The target was a putative cyclic nucleotide-binding protein from Actinoplanes.

Target sequence: MFTTVEMLAQQPFLAGLTEHQLDLLAPLTSRSMFHAGNRILRESAPADQFWLITEGSVFLDSEVPAYTNVVLETLRGPAVLGCSWLFPPYRWQFGAVAVDTTHTLTFNGPLVRALFQTDPALGYELTTRFLHVMSNRLQAARHRLADFQRASGHRTQL

Starting nanobody, numbered sequentially rather than by an antibody scheme: DVQLVESGGGLVQAGGSLRLSCAASGFSFEYYDMYWGRQAPGKGREWVSGIGYENGSPAYASSVKGRFTISRDNAKNTLYLQMNNLKPEDTALYYCAREDPFIFPRDVNELDHWGQGTQVTVSS

A model of the two together, with the target as the first chain:
Amino acid sequence: MFTTVEMLAQQPFLAGLTEHQLDLLAPLTSRSMFHAGNRILRESAPADQFWLITEGSVFLDSEVPAYTNVVLETLRGPAVLGCSWLFPPYRWQFGAVAVDTTHTLTFNGPLVRALFQTDPALGYELTTRFLHVMSNRLQAARHRLADFQRASGHRTQL
Amino acid sequence: DVQLVESGGGLVQAGGSLRLSCAASGFSFEYYDMYWGRQAPGKGREWVSGIGYENGSPAYASSVKGRFTISRDNAKNTLYLQMNNLKPEDTALYYCAREDPFIFPRDVNELDHWGQGTQVTVSS
């Protein structure tokens, strides 16, 4: 069995962090497991946690009137789940449901934000990494939308 | 439109190595998770390895871990599988595939894009 610090050291998202920085994060971290179909986070609910998926897969979904929730993206571990805990109003912008048995390292969002106040270098580093994750997922969504529009019979040739 | 073209298969003796390639076109390759599957004669399709778009983290079936290495080159829209220490049990038609992020992710048979594959035959 790996300790929490050892588990953190194995995560690609945390690669390059110092042992001291991992030691600061470890007390704010717990292990969680979700069964297939478990809802991990709810759209519009308070964003007071985030997760590093270590194994398993998660649907990101959003509520659409006249439909059940629409799947927006599938995340496969290792992956970061939950970014809007970092900025006001600290609410989830979409939901997430475990697709299969999903293991996570789960972080206390408010305590991690408080840690950033006492260690601004760690705060800058992790916030930058979250920004890259969000930017990458935005670009992926845009490109997938374009691919989908071509495949679904978008008939305009430019 | 979407095309995945596998190459690099062949006949090799046990203990040997092969490097498979998968050339992708018709979609924004760098923003999709990609994986390799295989189908041996008389067996169902088996997941072999996958690689994420986000951070390139590889995953492997237990039967190939330590022997196979998946990689991708987003500039060339190409997925690779380096296969070392090949065994007769590795004999199969190997195919690459793209998962649709909006469908349940664990059913290889529901992939809409896998080519004819490339045959790997490992002699004893």

All structures and binding outcomes described here were computed, and none was measured in an assay.

The first trial changed the binder's tyrosine 31 to methionine and isoleucine 103 to threonine. Tyr31, in CDR1, had rested against the target's helical Gln139, Ala140 and His143, its backbone hydrogen-bonded to Arg144, while Ile103, in CDR3, had grazed target Thr74. The pair was disfavored by the calculation. No reliable pose emerged, and neither substitution could be singled out.

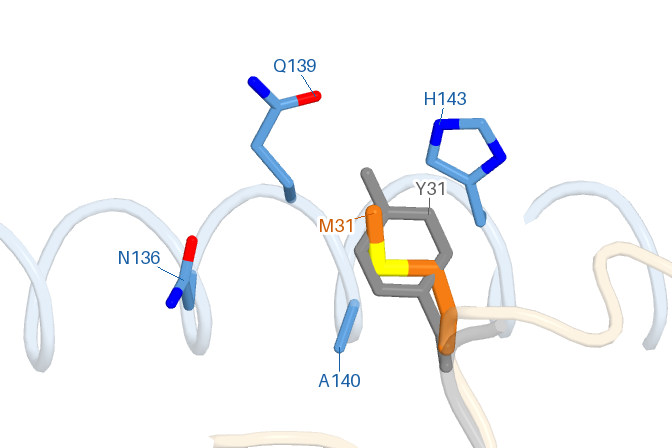
Tyrosine 31 to methionine, with the old side chain gray, the new one orange, and target Asn136, Gln139, Ala140 and His143 blue. Here and below, any dashes link polar atoms that lie close in one sampled model; the description keeps to bonds found in a majority of the models.

The second trial changed tyrosine 32 to arginine and aspartate 33 to proline in CDR1. Tyr32 had contacted target Arg144 and hydrogen-bonded to Asp147, and Asp33 had formed a salt bridge with target Arg76. The result was a predicted loss. The variant could not be placed with confidence, but adding positive charge and removing negative charge near two arginines was plausibly unfavorable.

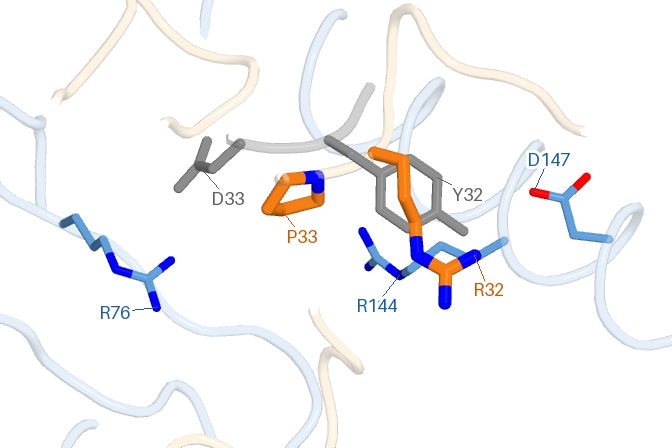
Tyrosine 32 to arginine and aspartate 33 to proline, with target Arg76, Arg144 and Asp147.

The third trial changed proline 105 to tryptophan in CDR3, where the proline had only brushed target Arg76. This substitution was predicted to boost binding, and the variant replaced the starting design as the template, the running best on which further trials were built. Trp105 touched Arg76 just as lightly, so the contacts did not explain the gain.

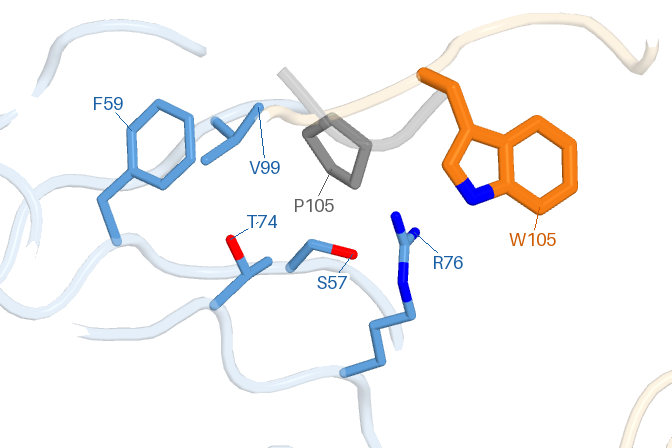
Proline 105 to tryptophan, with target Phe59, Thr74 and Arg76.

The fourth trial changed phenylalanine 104 to lysine, replacing a CDR3 ring that had lain against target Ser57, Phe59, Arg76 and Val99. Predicted binding was essentially unchanged, and the template was kept. The binder shifted, leaving Lys104 grazing target Val71 and losing contacts with Thr74 and Leu72. New contacts with target Arg76, Glu73 and Phe148 may have compensated.

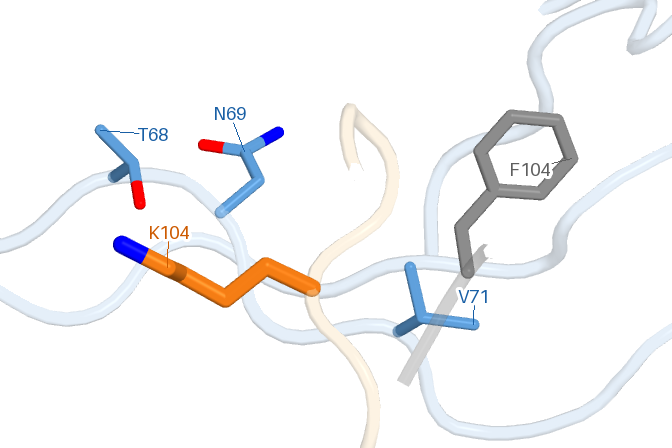
Phenylalanine 104 to lysine near target Thr68, Asn69 and Val71, with the old binder superimposed on the new pose.

The fifth trial combined phenylalanine 27 to leucine in CDR1 with tyrosine 53 to phenylalanine in CDR2. Phe27 had skimmed target Asp147 and Arg150, whereas Tyr53 had hydrogen-bonded to target Glu73 and leaned on Ala140 and Arg144. The variant greatly underperformed the template in silico. Leu27 still skimmed Asp147, and Phe53 retained only Ala140. Losing the hydroxyl that bonded to Glu73 was a likely cause, although the pairing left this unproven.

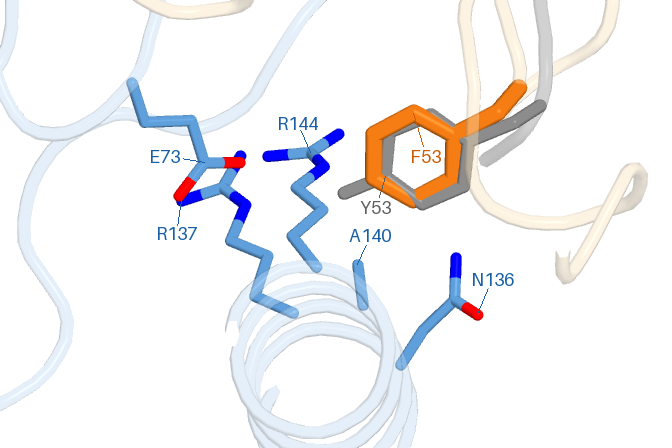
Tyrosine 53 to phenylalanine, with target Glu73, Ala140 and Arg144.

The sixth trial changed phenylalanine 27 to tryptophan, enlarging the ring that lay in marginal contact with target Asp147 and Arg150. The calculation showed no clear preference, and the template stood. Trp27 only brushed Asp147, suggesting a peripheral position.

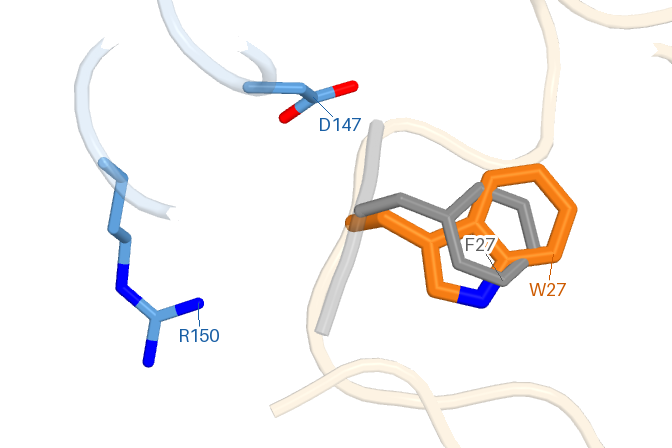
Phenylalanine 27 to tryptophan, with target Asp147 and Arg150.

The seventh trial changed glycine 52 to alanine in CDR2 and glutamate 99 to leucine in CDR3. Gly52 had made no consistent contact, while Glu99 had formed a salt bridge with target Arg76. The pair was favored by the calculation and entered the template. Ala52 now pressed against Arg76, Leu99 scarcely reached it, and binder Pro101 lost its hydrogen bond to the backbone of target Thr74. The new methyl group's packing may have outweighed these losses, but neither substitution was tested alone.

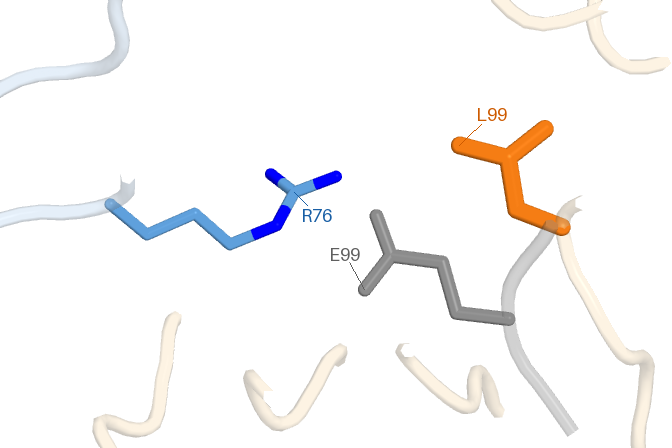
Glutamate 99 to leucine, with target Arg76.

The eighth trial changed tyrosine 31 to threonine and tyrosine 53 to phenylalanine. Tyr31 had covered target Gln139, Ala140 and His143, and Tyr53 had engaged target Glu73 and Ala140. A large predicted loss followed. Thr31 stayed on the helix but no longer reached Gln139, and Phe53 again lacked the Glu73 bond. Binder Ser28 and Tyr32 also lost some helix packing, so the cost may have been shared across both loops.

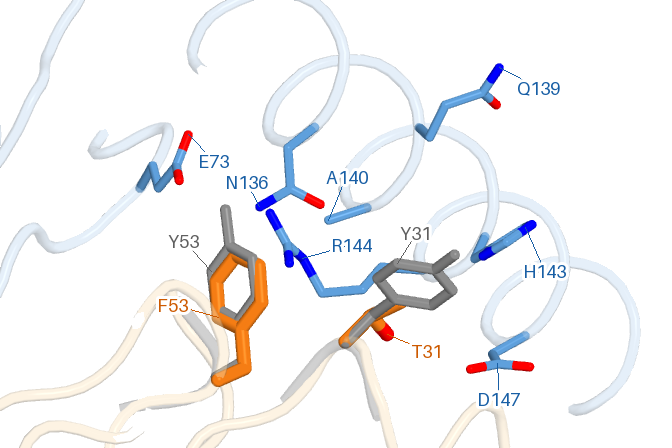
Tyrosine 31 to threonine and tyrosine 53 to phenylalanine, with target Glu73, Gln139, Ala140 and His143.

The ninth trial changed tyrosine 35 to phenylalanine in CDR1 and tyrosine 53 to phenylalanine. In the template, these tyrosines had hydrogen-bonded to target Arg76 and Glu73, respectively. The combination was expected to hurt binding severely. Phe35 made no lasting contact, and Phe53 touched only target Ala140. Since only two hydroxyls had been removed, one or both hydrogen bonds probably mattered.

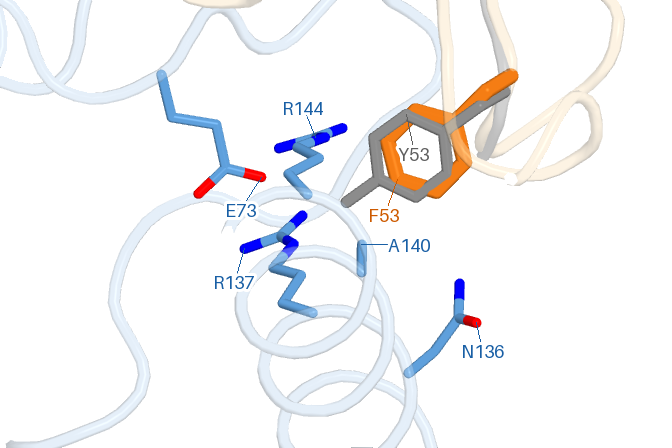
Tyrosine 53 to phenylalanine, with target Glu73, Arg137 and Ala140.

The tenth trial changed tyrosine 32 to phenylalanine and tyrosine 53 to glycine. Besides packing against the helix, these residues had hydrogen-bonded to target Asp147 and Glu73, respectively. The calculation strongly disfavored the variant. Its pose was uncertain, but neither replacement could have supplied the original side-chain bond, and glycine may also have loosened CDR2.

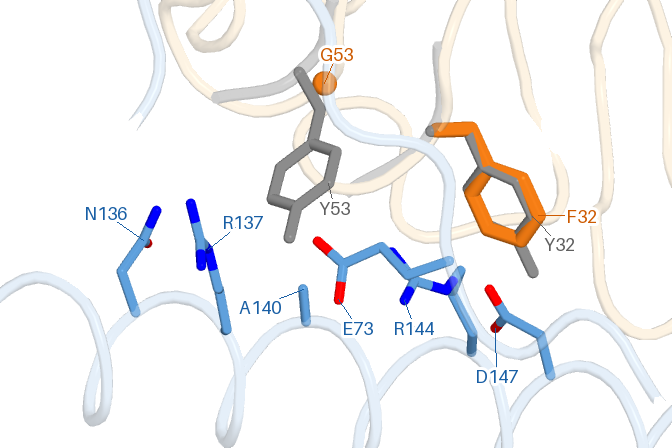
Tyrosine 53 to glycine and tyrosine 32 to phenylalanine, overlaid on the earlier pose, with target Glu73, Arg144 and Asp147.

The eleventh trial changed tyrosine 31 to arginine and tyrosine 35 to valine. Tyr31 had lain across target Gln139, Ala140 and His143, and Tyr35 had held target Arg76. The substitutions were predicted to diminish binding sharply. Arg31 preserved the helix contacts and added a hydrogen bond to target Asn136, whereas Val35 lost Arg76. That loss, or added positive charge beside an arginine-rich helix, could have been responsible.

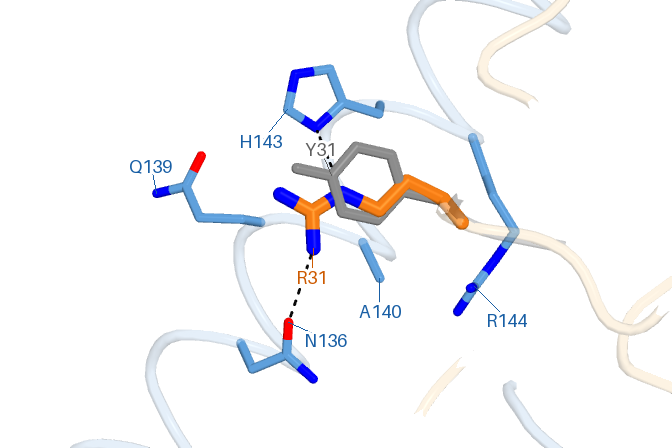
Tyrosine 31 to arginine, with target Asn136, Gln139, Ala140 and His143.

The twelfth trial changed phenylalanine 102 to serine and phenylalanine 104 to proline in CDR3. In this template, Phe102 had no stable partner and Phe104 rested on target Val99. The variant outperformed the template in silico and replaced it. Ser102 met target Val71, and Pro104 sat against target Phe59. Binder Pro101 regained its backbone bond with target Thr74, and the backbone of binder Ile103 bonded to target Arg76. Proline may have stiffened the loop in a shape suited to the target's strands, although its effect was not separated from that of serine.

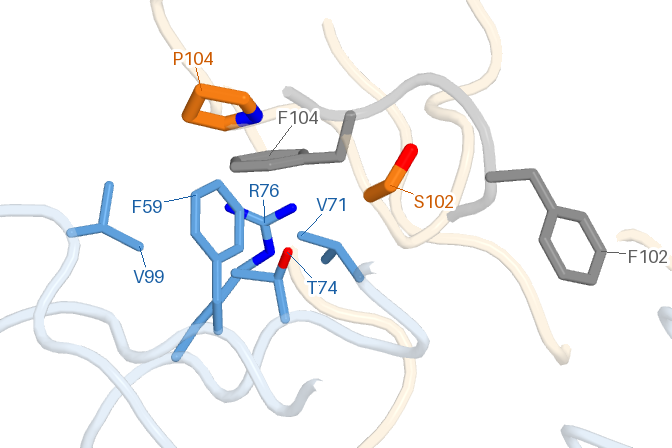
Phenylalanine 104 to proline and phenylalanine 102 to serine near target Phe59, Val71, Thr74 and Arg76, with the old binder superimposed on the new pose.

The thirteenth trial changed tyrosine 32 to glutamine and aspartate 33 to tyrosine. Tyr32 had engaged target Arg144 and Asp147, and Asp33 had paired with the charge of target Arg76. The predicted loss was large. No dependable pose was found, so the missing ring at 32 and missing charge at 33 remained only possible causes.

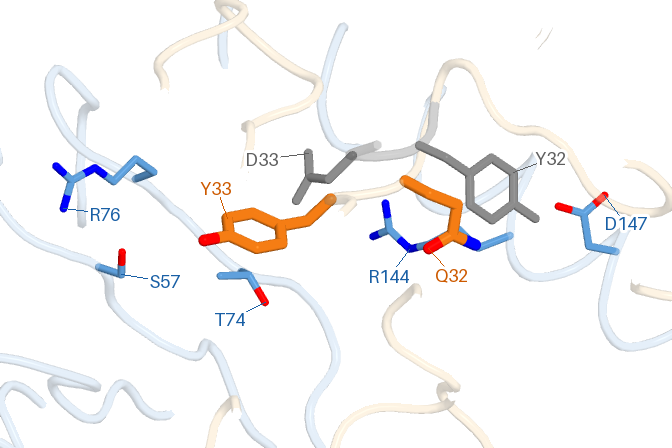
Tyrosine 32 to glutamine and aspartate 33 to tyrosine, with target Arg76, Arg144 and Asp147.

The fourteenth trial changed only tyrosine 53 to threonine, at the residue spanning target Glu73 and Ala140. This substitution was heavily disfavored by the calculation. Thr53 held neither contact, suggesting that a hydroxyl was useful here only with the reach and packing of the ring.

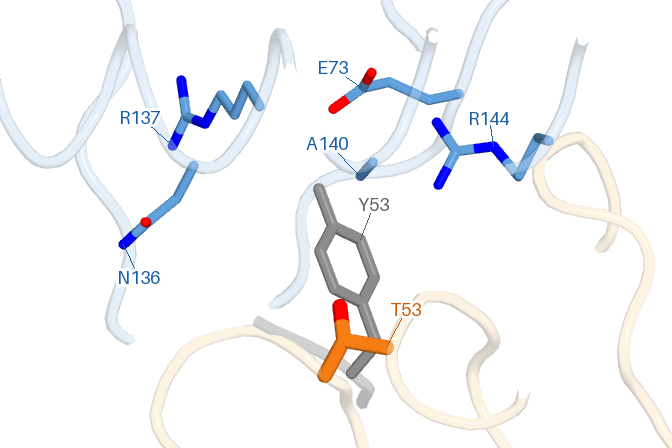
Tyrosine 53 to threonine, with target Glu73, Ala140 and Arg144.

The fifteenth trial changed tyrosine 31 to threonine and serine 102 to glutamate. Tyr31 had covered target Gln139, Ala140 and His143, and Ser102 had touched target Val71. The variant underperformed by a wide margin in silico. Glu102 kept Val71, but Thr31 lost Gln139, and binder Tyr32 no longer packed against target Asp147. Thinner helix coverage, as in the eighth trial, was a plausible cause, as was a charge beside nonpolar Val71.

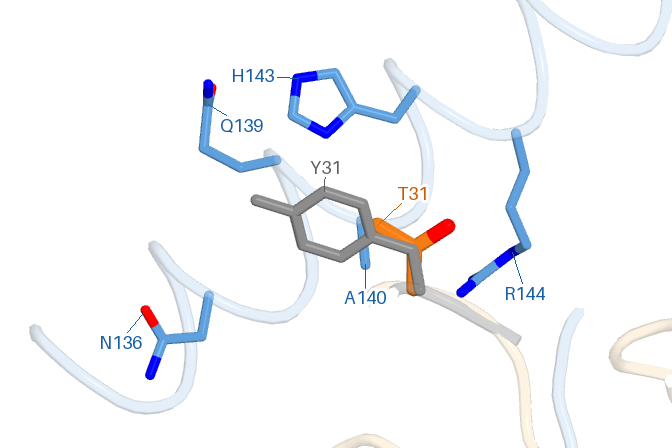
Tyrosine 31 to threonine, with target Gln139, Ala140 and His143.

The best design came from the twelfth trial and carried glycine 52 to alanine, glutamate 99 to leucine, phenylalanine 102 to serine, phenylalanine 104 to proline and proline 105 to tryptophan. It showed a large predicted gain over the start, with moderate confidence in the modelled interface.

Final sequence: DVQLVESGGGLVQAGGSLRLSCAASGFSFEYYDMYWGRQAPGKGREWVSGIAYENGSPAYASSVKGRFTISRDNAKNTLYLQMNNLKPEDTALYYCARLDPSIPWRDVNELDHWGQGTQVTVSS

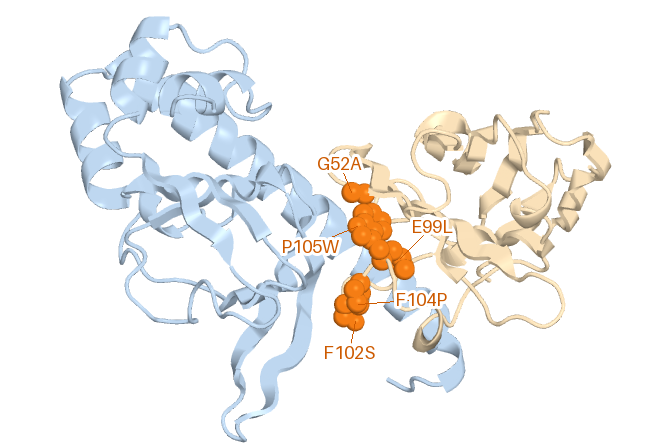
The final complex, with the target pale blue, the binder pale orange, and side chains differing from the start as orange spheres.

Overall, the predictions favored a binder that met the target's helix with tyrosines. Tyr53 had the clearest support, linking target Glu73 and Ala140. Tyr31, across target Gln139 to His143, and Tyr32, bonded to target Asp147, were supported only by paired substitutions. Around target Arg76, the favored binder offered an acidic Asp33, a hydrogen-bonding tyrosine at 35 in earlier templates, and packing from small Ala52 and bulky Trp105, while a second acid at 99 appeared dispensable. In CDR3, compact residues at 102 and 104 were favored together, accompanied by backbone bonds to target Thr74 and Arg76. The predictions argued against shortening the binder's interface tyrosines, removing their hydroxyls, giving up Asp33, or placing arginine against the target's helix.